Scientist: The target is Ropporin-1-like protein: MNAATQRTDTGLSPGLLKTLHKQLSPRETCSKEEVQKKWKGLCLPVDQLESLLSLGSFGSDIDWMEFFSLGCSALGGTLVSSLKFACEILTEDEEGGAARIPFDTFVKLYTYLAHLDGDMPQQHIDNFLSSLQLQVNKQNGMIQVSNFYISRK

The starting minibinder is: GPPLTADEYFKLLGQAESFEEMMEIYKDAVAQYLKGPLSKSEFKSLKELVAFILANVYGMSPDEIDEALEEAVREVLEAQ

In silico complex, binder last:
């Protein structure tokens, strides 16, 4: 018996999603076969992969950032938690943990995650990002990840 | 004048030219949330935007951001 029938200790984790990202991220798209191969190579449950793929309406090719965002949403649960997981993985513990990402990458992640969360209409998503872009452009167009968990209060 | 909408607050925050201007806009949004025109969801989104700006533009730590946002609430409550 494996974890798929008796326990979930082989399910997706932040560390395993990070490993998948390293293996698959050099391409903007991957085939379903490539994703399945890497997923099985990490001993992850196939039914969990099928669940994630069903949420994204993927064809034979998978937009990696969309799939990655679905994985982050499954692990984080909220928009902010999911965004933190995504940004931490993308920066891969860069040089002492001063994690920064390009704003264009943040826009992609925020948009995918906000649609999955369903808390904000598209107009508000666009206005949030446009307003943040105006401010961030004053500062070299990068997002620092470490401080965005203010909403815990 | 009529209360600002959430979209108008987003626009004002994007256009703010200083920390002080941004915090005045935030305090106005706090007042509208306490009065009831802004929903909890709308206010949460505005608060998150302010927090992202404070961290990424003004280099503030989470503790500094918490203090600034709490002070804004206190100032609005004291003005009532």
């Amino acid at each position: 018996m494996n974890a798929a029938t008796q326990r979930t200790d082989t399910g997706l984790s932040p560390g395993l999603l990070k490993t998948l990202h390293k293996q698959l991220s050099p391409r903007e798209t991957c085939s379903k076969e490539e994703v399945q191969k890497k997923w099985k190579g990490l001993c992850l449950p196939v039914d969990q992969l099928e669940s994630l793929l069903s949420l994204g309406s993927f064809g034979s090719d998978i937009d990696w950032m969309e799939f990655f965002s679905l994985g982050c949403s499954a692990l984080g649960g909220t928009l902010v938690s999911s965004l933190k997981f995504a940004c931490e993985i993308l920066t891969e513990d860069e040089e002492g943990g001063a994690a920064r990402i390009p704003f264009d990458t943040f826009v992609k992640l925020y948009t995918y995650l906000a649609h999955l969360d369903g808390d904000m209409p598209q107009q508000h998503i666009d206005n949030f990002l446009s307003s943040l872009q105006l401010q961030v452009n004053k500062q070299n167009g990068m997002i620092q990840v470490s401080n965005f968990y203010i909403s815990r209060k | 004048g009529p209360p600002l909408t959430a979209d108008e607050y987003f626009k004002l925050l994007g256009q703010a030219e200083s920390f002080e201007e941004m915090m005045e806009i935030y305090k106005d949004a706090v007042a509208q949330y306490l009065k009831g025109p802004l929903s909890k969801s709308e206010f949460k989104s505005l608060k998150e935007l302010v927090a992202f700006i404070l961290a990424n533009v003004y280099g503030m730590s989470p503790d500094e951001i918490d203090e600034a946002l709490e002070e804004a609430v206190r100032e609005v409550l004291e003005a009532q």

Every structure and binding outcome here comes from computational prediction, not measurement.

What does G14W/F52H do to the binder?

Colleague: It is predicted to destabilize the complex severely. Originally, G14 makes a backbone hydrogen bond with target Q135, and F52 nestles among target F106, F128, L132 and F148. The variant cannot be placed reliably. Tryptophan may crowd the first site, or polar histidine may suit the oily second one poorly.

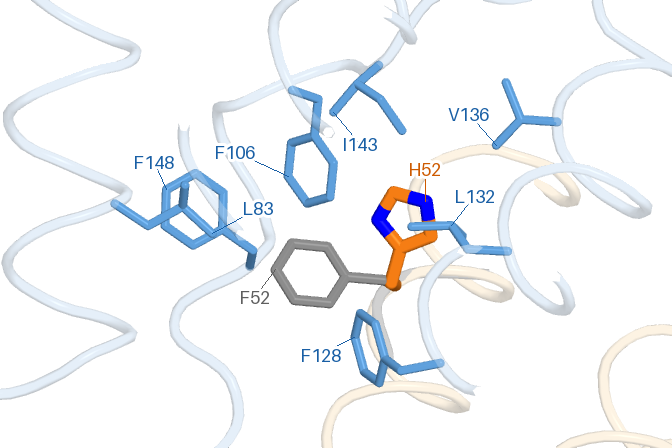
F52H is overlaid on the earlier pose near target F106, F128 and F148, with the old side chain gray, the new orange and target residues blue. Here and below, any dashes link polar atoms that lie close in one sampled model; the description keeps to bonds found in a majority of the models.

Scientist: What about S41K/K47E, in helix 3?

Colleague: That is computed to be favorable and becomes the best design so far. S41 only grazes target D119, whereas the longer, positive lysine forms a salt bridge with it. Position 47 goes from no stable contact to brushing target R152. Both replacements plausibly improve charge matching, though their effects aren't separated.

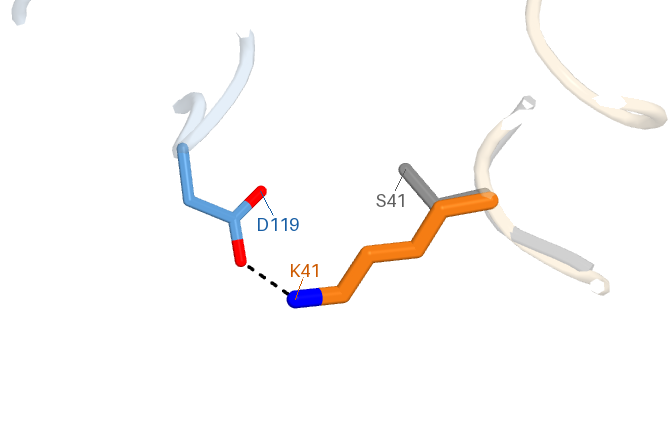
S41K is shown beside target D119.

Scientist: Building on that, how does A51F/P62F fare?

Colleague: It is predicted to be very harmful. Position 51 makes no lasting contact either way. In helix 4, P62 rests against target N147, while phenylalanine only skims N147 and I150. The rings apparently add bulk without finding a pocket.

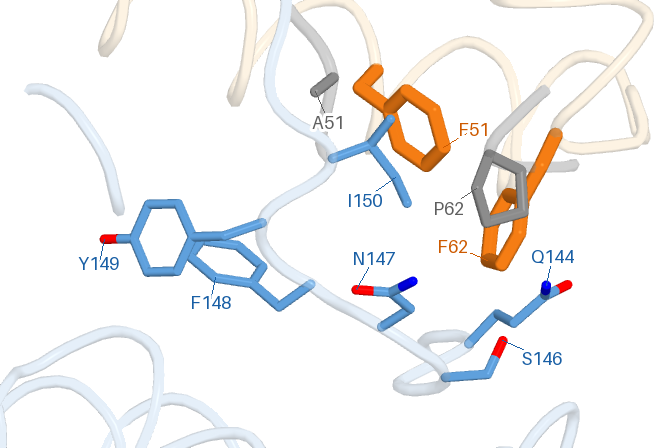
A51F/P62F is shown with target N147, Y149 and I150.

Scientist: And G14A/A16I?

Colleague: The pair is computed to be strongly unfavorable. G14 in helix 1 and A16 in the following loop make backbone hydrogen bonds with target Q135, and A16 also with target K138. No dependable binding arrangement emerges afterward, perhaps because this close approach needs very small residues.

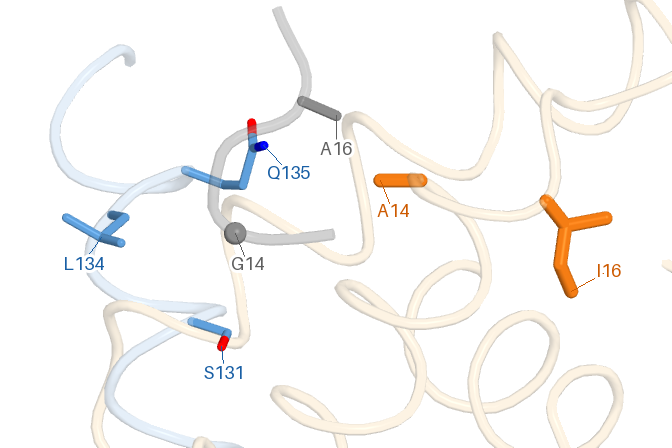
G14A/A16I is overlaid on the earlier pose near target S131, L134 and Q135.

Scientist: What happens with D7E/L69D?

Colleague: It is predicted to destabilize the complex greatly. D7, in helix 1, hydrogen-bonds to target N127, while L69, in helix 4, has no consistent target partner. The variant's placement is uncertain. Glutamate might overreach, or aspartate might disturb the binder's own packing.

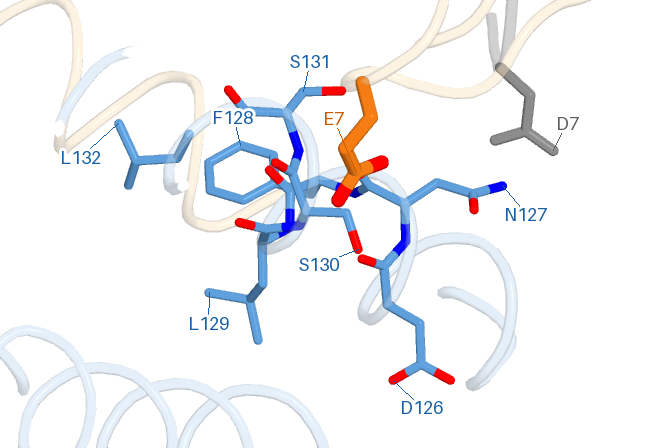
D7E is overlaid on the earlier pose near target N127 and S131.

Scientist: How about A51V/F52N?

Colleague: This is computed to be unfavorable. Position 51 still finds no steady partner. N52 keeps target F148 but loses F106, F128 and L132, although binder L49 picks up target S131. A small polar side chain probably leaves the hydrophobic pocket underfilled.

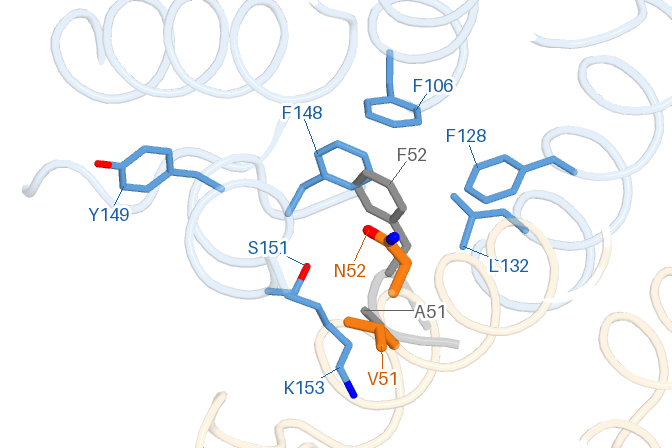
A51V/F52N is shown with target F106, F128, L132 and F148.

Scientist: What does G14H/D66E give?

Colleague: It is predicted to be very harmful. Beforehand, G14 has its backbone bond with target Q135, and D66, in helix 4, lightly touches target R152. The variant has no trustworthy pose, so crowding by histidine is only a guess.

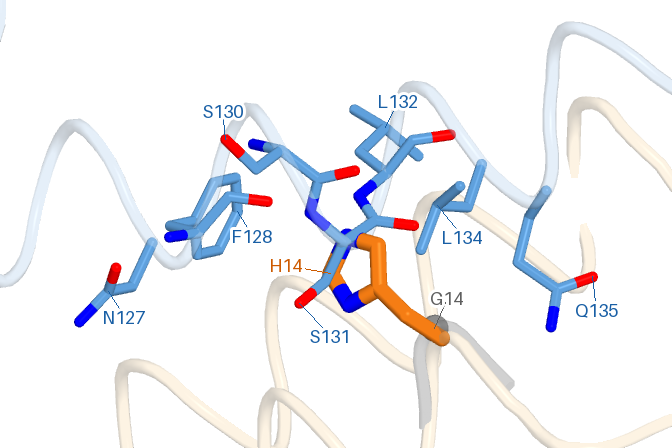
G14H is overlaid on the earlier pose near target S131, L134 and Q135.

Scientist: And F52L/D66E?

Colleague: That is predicted to stabilize the complex, and both replacements join S41K/K47E in the best design so far. L52 keeps the ring's hydrophobic partners and adds target N147, suggesting that the pocket doesn't require an aromatic residue. E66 now lies against target I150. Either could supply the gain, but tolerance of D66E here points to G14H as the previous round's problem.

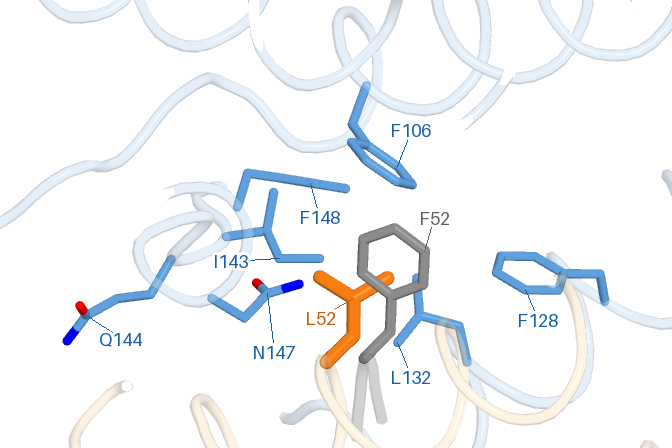
F52L is shown among target F106, F128, L132, N147 and F148.

Scientist: From there, what does S45D/A55E do in helix 3?

Colleague: It is computed to be highly unfavorable. A55 hardly reaches target N147, while E55 hydrogen-bonds to Q144, S146 and N147. Position 45 trades faint contacts with target Y110 and F128 for one with L79, staying near M120. The added bonds don't explain the result; stripping water from the new charges may cost more than they return.

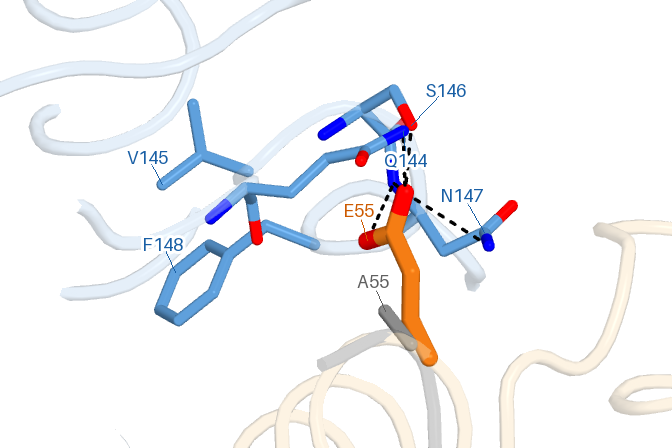
A55E is shown with target Q144, S146 and N147.

Scientist: What about L13P/Q15N, in helix 1?

Colleague: It is predicted to be harmless but no real gain, so it isn't kept. P13 preserves the backbone bond with target Q135, and position 15 stays at the fringe. Binder D7 exchanges its contacts with target N127 for a backbone bond, amid other gains and losses that may cancel out.

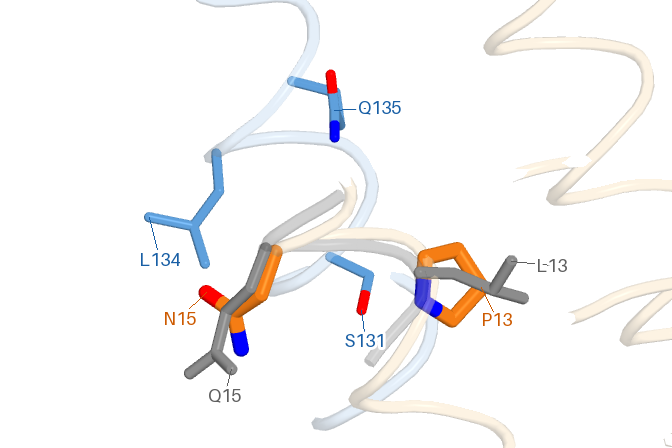
L13P/Q15N is shown near target S131, L134 and Q135.

Scientist: How does Q15E/N56Q turn out?

Colleague: It is predicted to be harmful. Position 15 still just grazes target Q135. In helix 3, Q56 retains the hydrogen bond to the backbone of target Q144 but shifts from V136 to I143. The longer amide may fit less well, though the contacts give no clear cause.

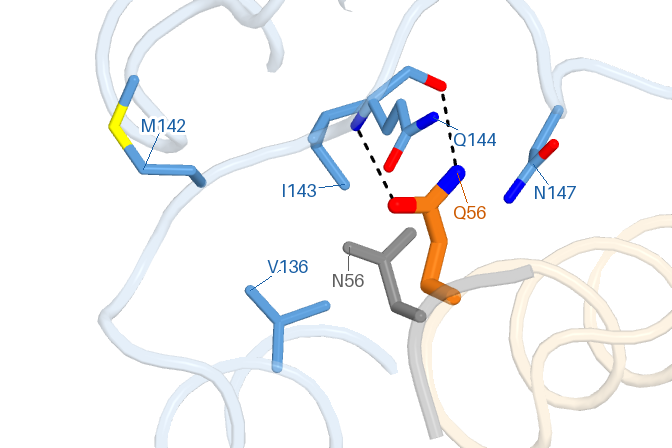
N56Q is shown with target V136, I143 and Q144.

Scientist: And A16Y/A51N?

Colleague: This is predicted to destabilize the complex markedly. Y16 leans on target Q135 without alanine's backbone bond. A51, which by now sits against target N147, becomes an asparagine that merely brushes Y149 and I150. Binder D7 and I65 also lose packing, so the disturbance seems to spread.

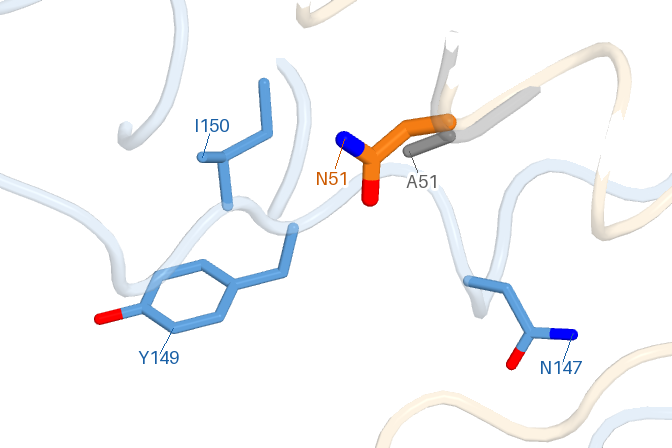
A51N is shown beside target N147, Y149 and I150.

Scientist: What comes of S45Q/E48L, in helix 3?

Colleague: It is predicted to be helpful, and both enter the best design so far. Where serine made only glancing contacts, Q45 reaches target L79 and M120 and hydrogen-bonds to H124. L48 gives up glutamate's hydrogen bond to target N147 but stays against F128 and F148, while binder L52 loses target F128. Longer neutral reach and removal of a charge beside aromatic rings could both contribute.

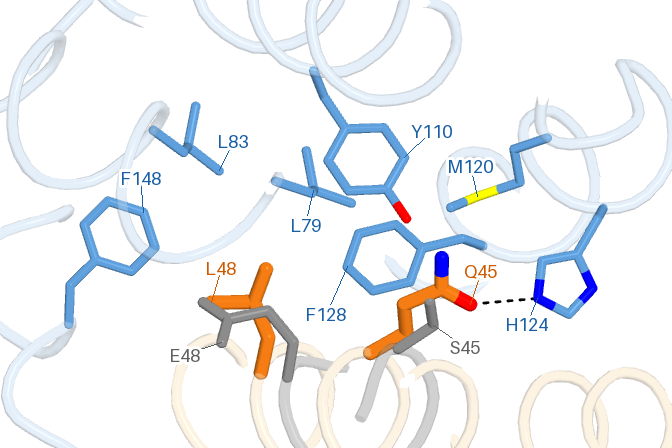
S45Q/E48L is shown with target L79, M120, H124, F128 and F148.

Scientist: What if those positions then change by Q45Y/L48Y?

Colleague: That is computed to be unfavorable. Y45 adds target Y110 and hydrogen-bonds to D117 instead of H124. Y48 adds target V80 and L83. The broader contact doesn't account for the decline; the lost H124 bond or the bulk of the rings might.

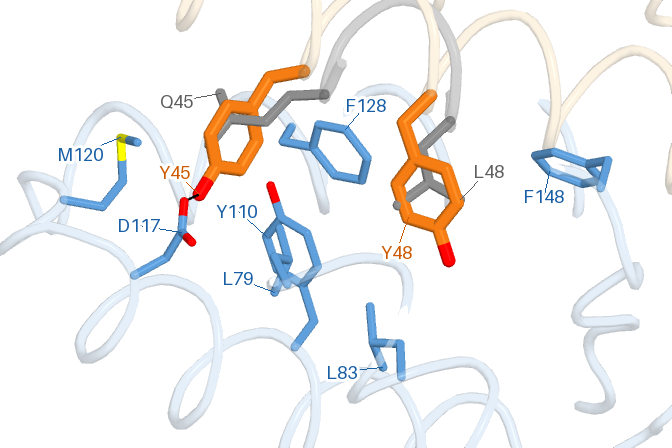
Q45Y/L48Y is shown with target L83, Y110, D117 and F128.

Scientist: How about L52M/N56F?

Colleague: It is predicted to be severely harmful. M52 extends beyond target F106 and L132 to L83, Y110, F128 and F148. F56 also finds hydrophobic neighbors, but its ring cannot hydrogen-bond to the backbone of target Q144. Binder Q45 loses its bond to target H124 too. Extra packing seemingly fails to make up for these polar links.

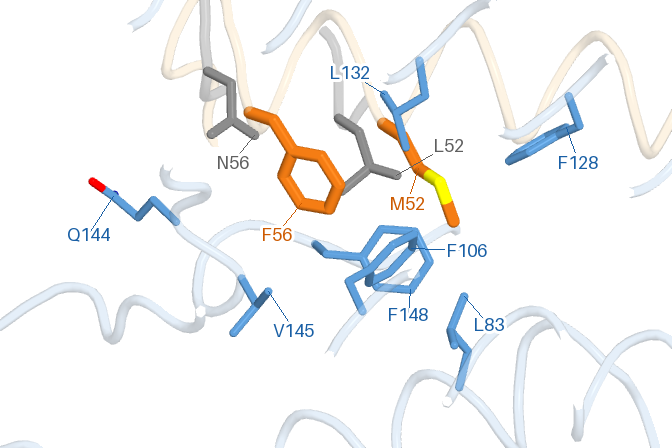
L52M/N56F is shown with target F106, F128, Q144 and F148.

Scientist: And A51L/N56Q?

Colleague: The pair is predicted to destabilize the complex. Position 51 moves from target I150, its current partner, to N147. Q56 keeps target V136 and the Q144 backbone bond while adding I143. The contacts offer little explanation, but both rounds containing N56Q fare worse, hinting that asparagine's length fits better.

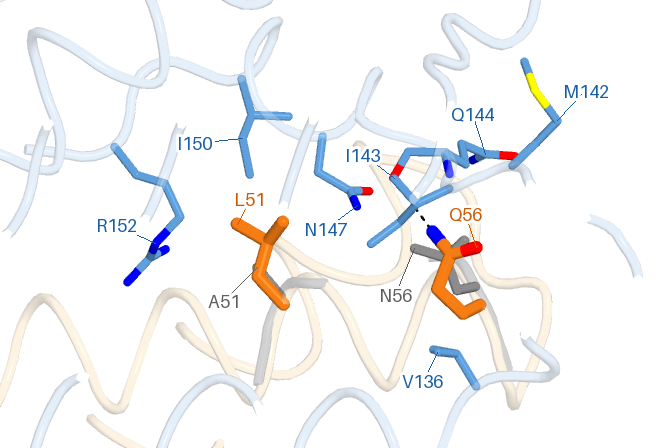
A51L/N56Q is shown with target V136, Q144, N147 and I150.

Scientist: Which design is best overall?

Colleague: The one carrying S41K/S45Q/K47E/E48L/F52L/D66E. It is computed to be far more favorable than the start, with a confidently predicted interface: GPPLTADEYFKLLGQAESFEEMMEIYKDAVAQYLKGPLSKKEFKQLELLVALILANVYGMSPDEIEEALEEAVREVLEAQ

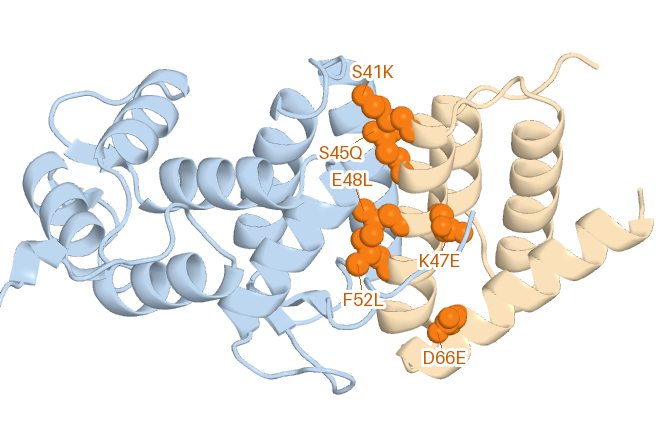
The final complex shows the target in pale blue and the binder in pale orange, with side chains that differ from the start as orange spheres.

Scientist: So what does this target want from a binder?

Colleague: The predictions favor leucines at binder positions 48, 49 and 52, covering target F106, F128, L132 and F148, with binder F10 alongside. Around that core, they favor specific polar links: binder D7 to target H124 and N127, a neutral Q45 to target H124, and N56 to the backbone of target Q144. Binder K41 suits the target's acidic loop, pairing with D119 at first and D117 in the final model. Keeping binder G14 and A16 small appears to preserve backbone bonds with target Q135.

They disfavor variants that enlarge binder positions 14, 16, 51 or 56, make 52 polar, put acids at 45 and 55, or put tyrosines at 45 and 48. Because replacements come in pairs, these individual preferences remain inferences. More contact is not enough, especially when it comes at the price of an existing hydrogen bond.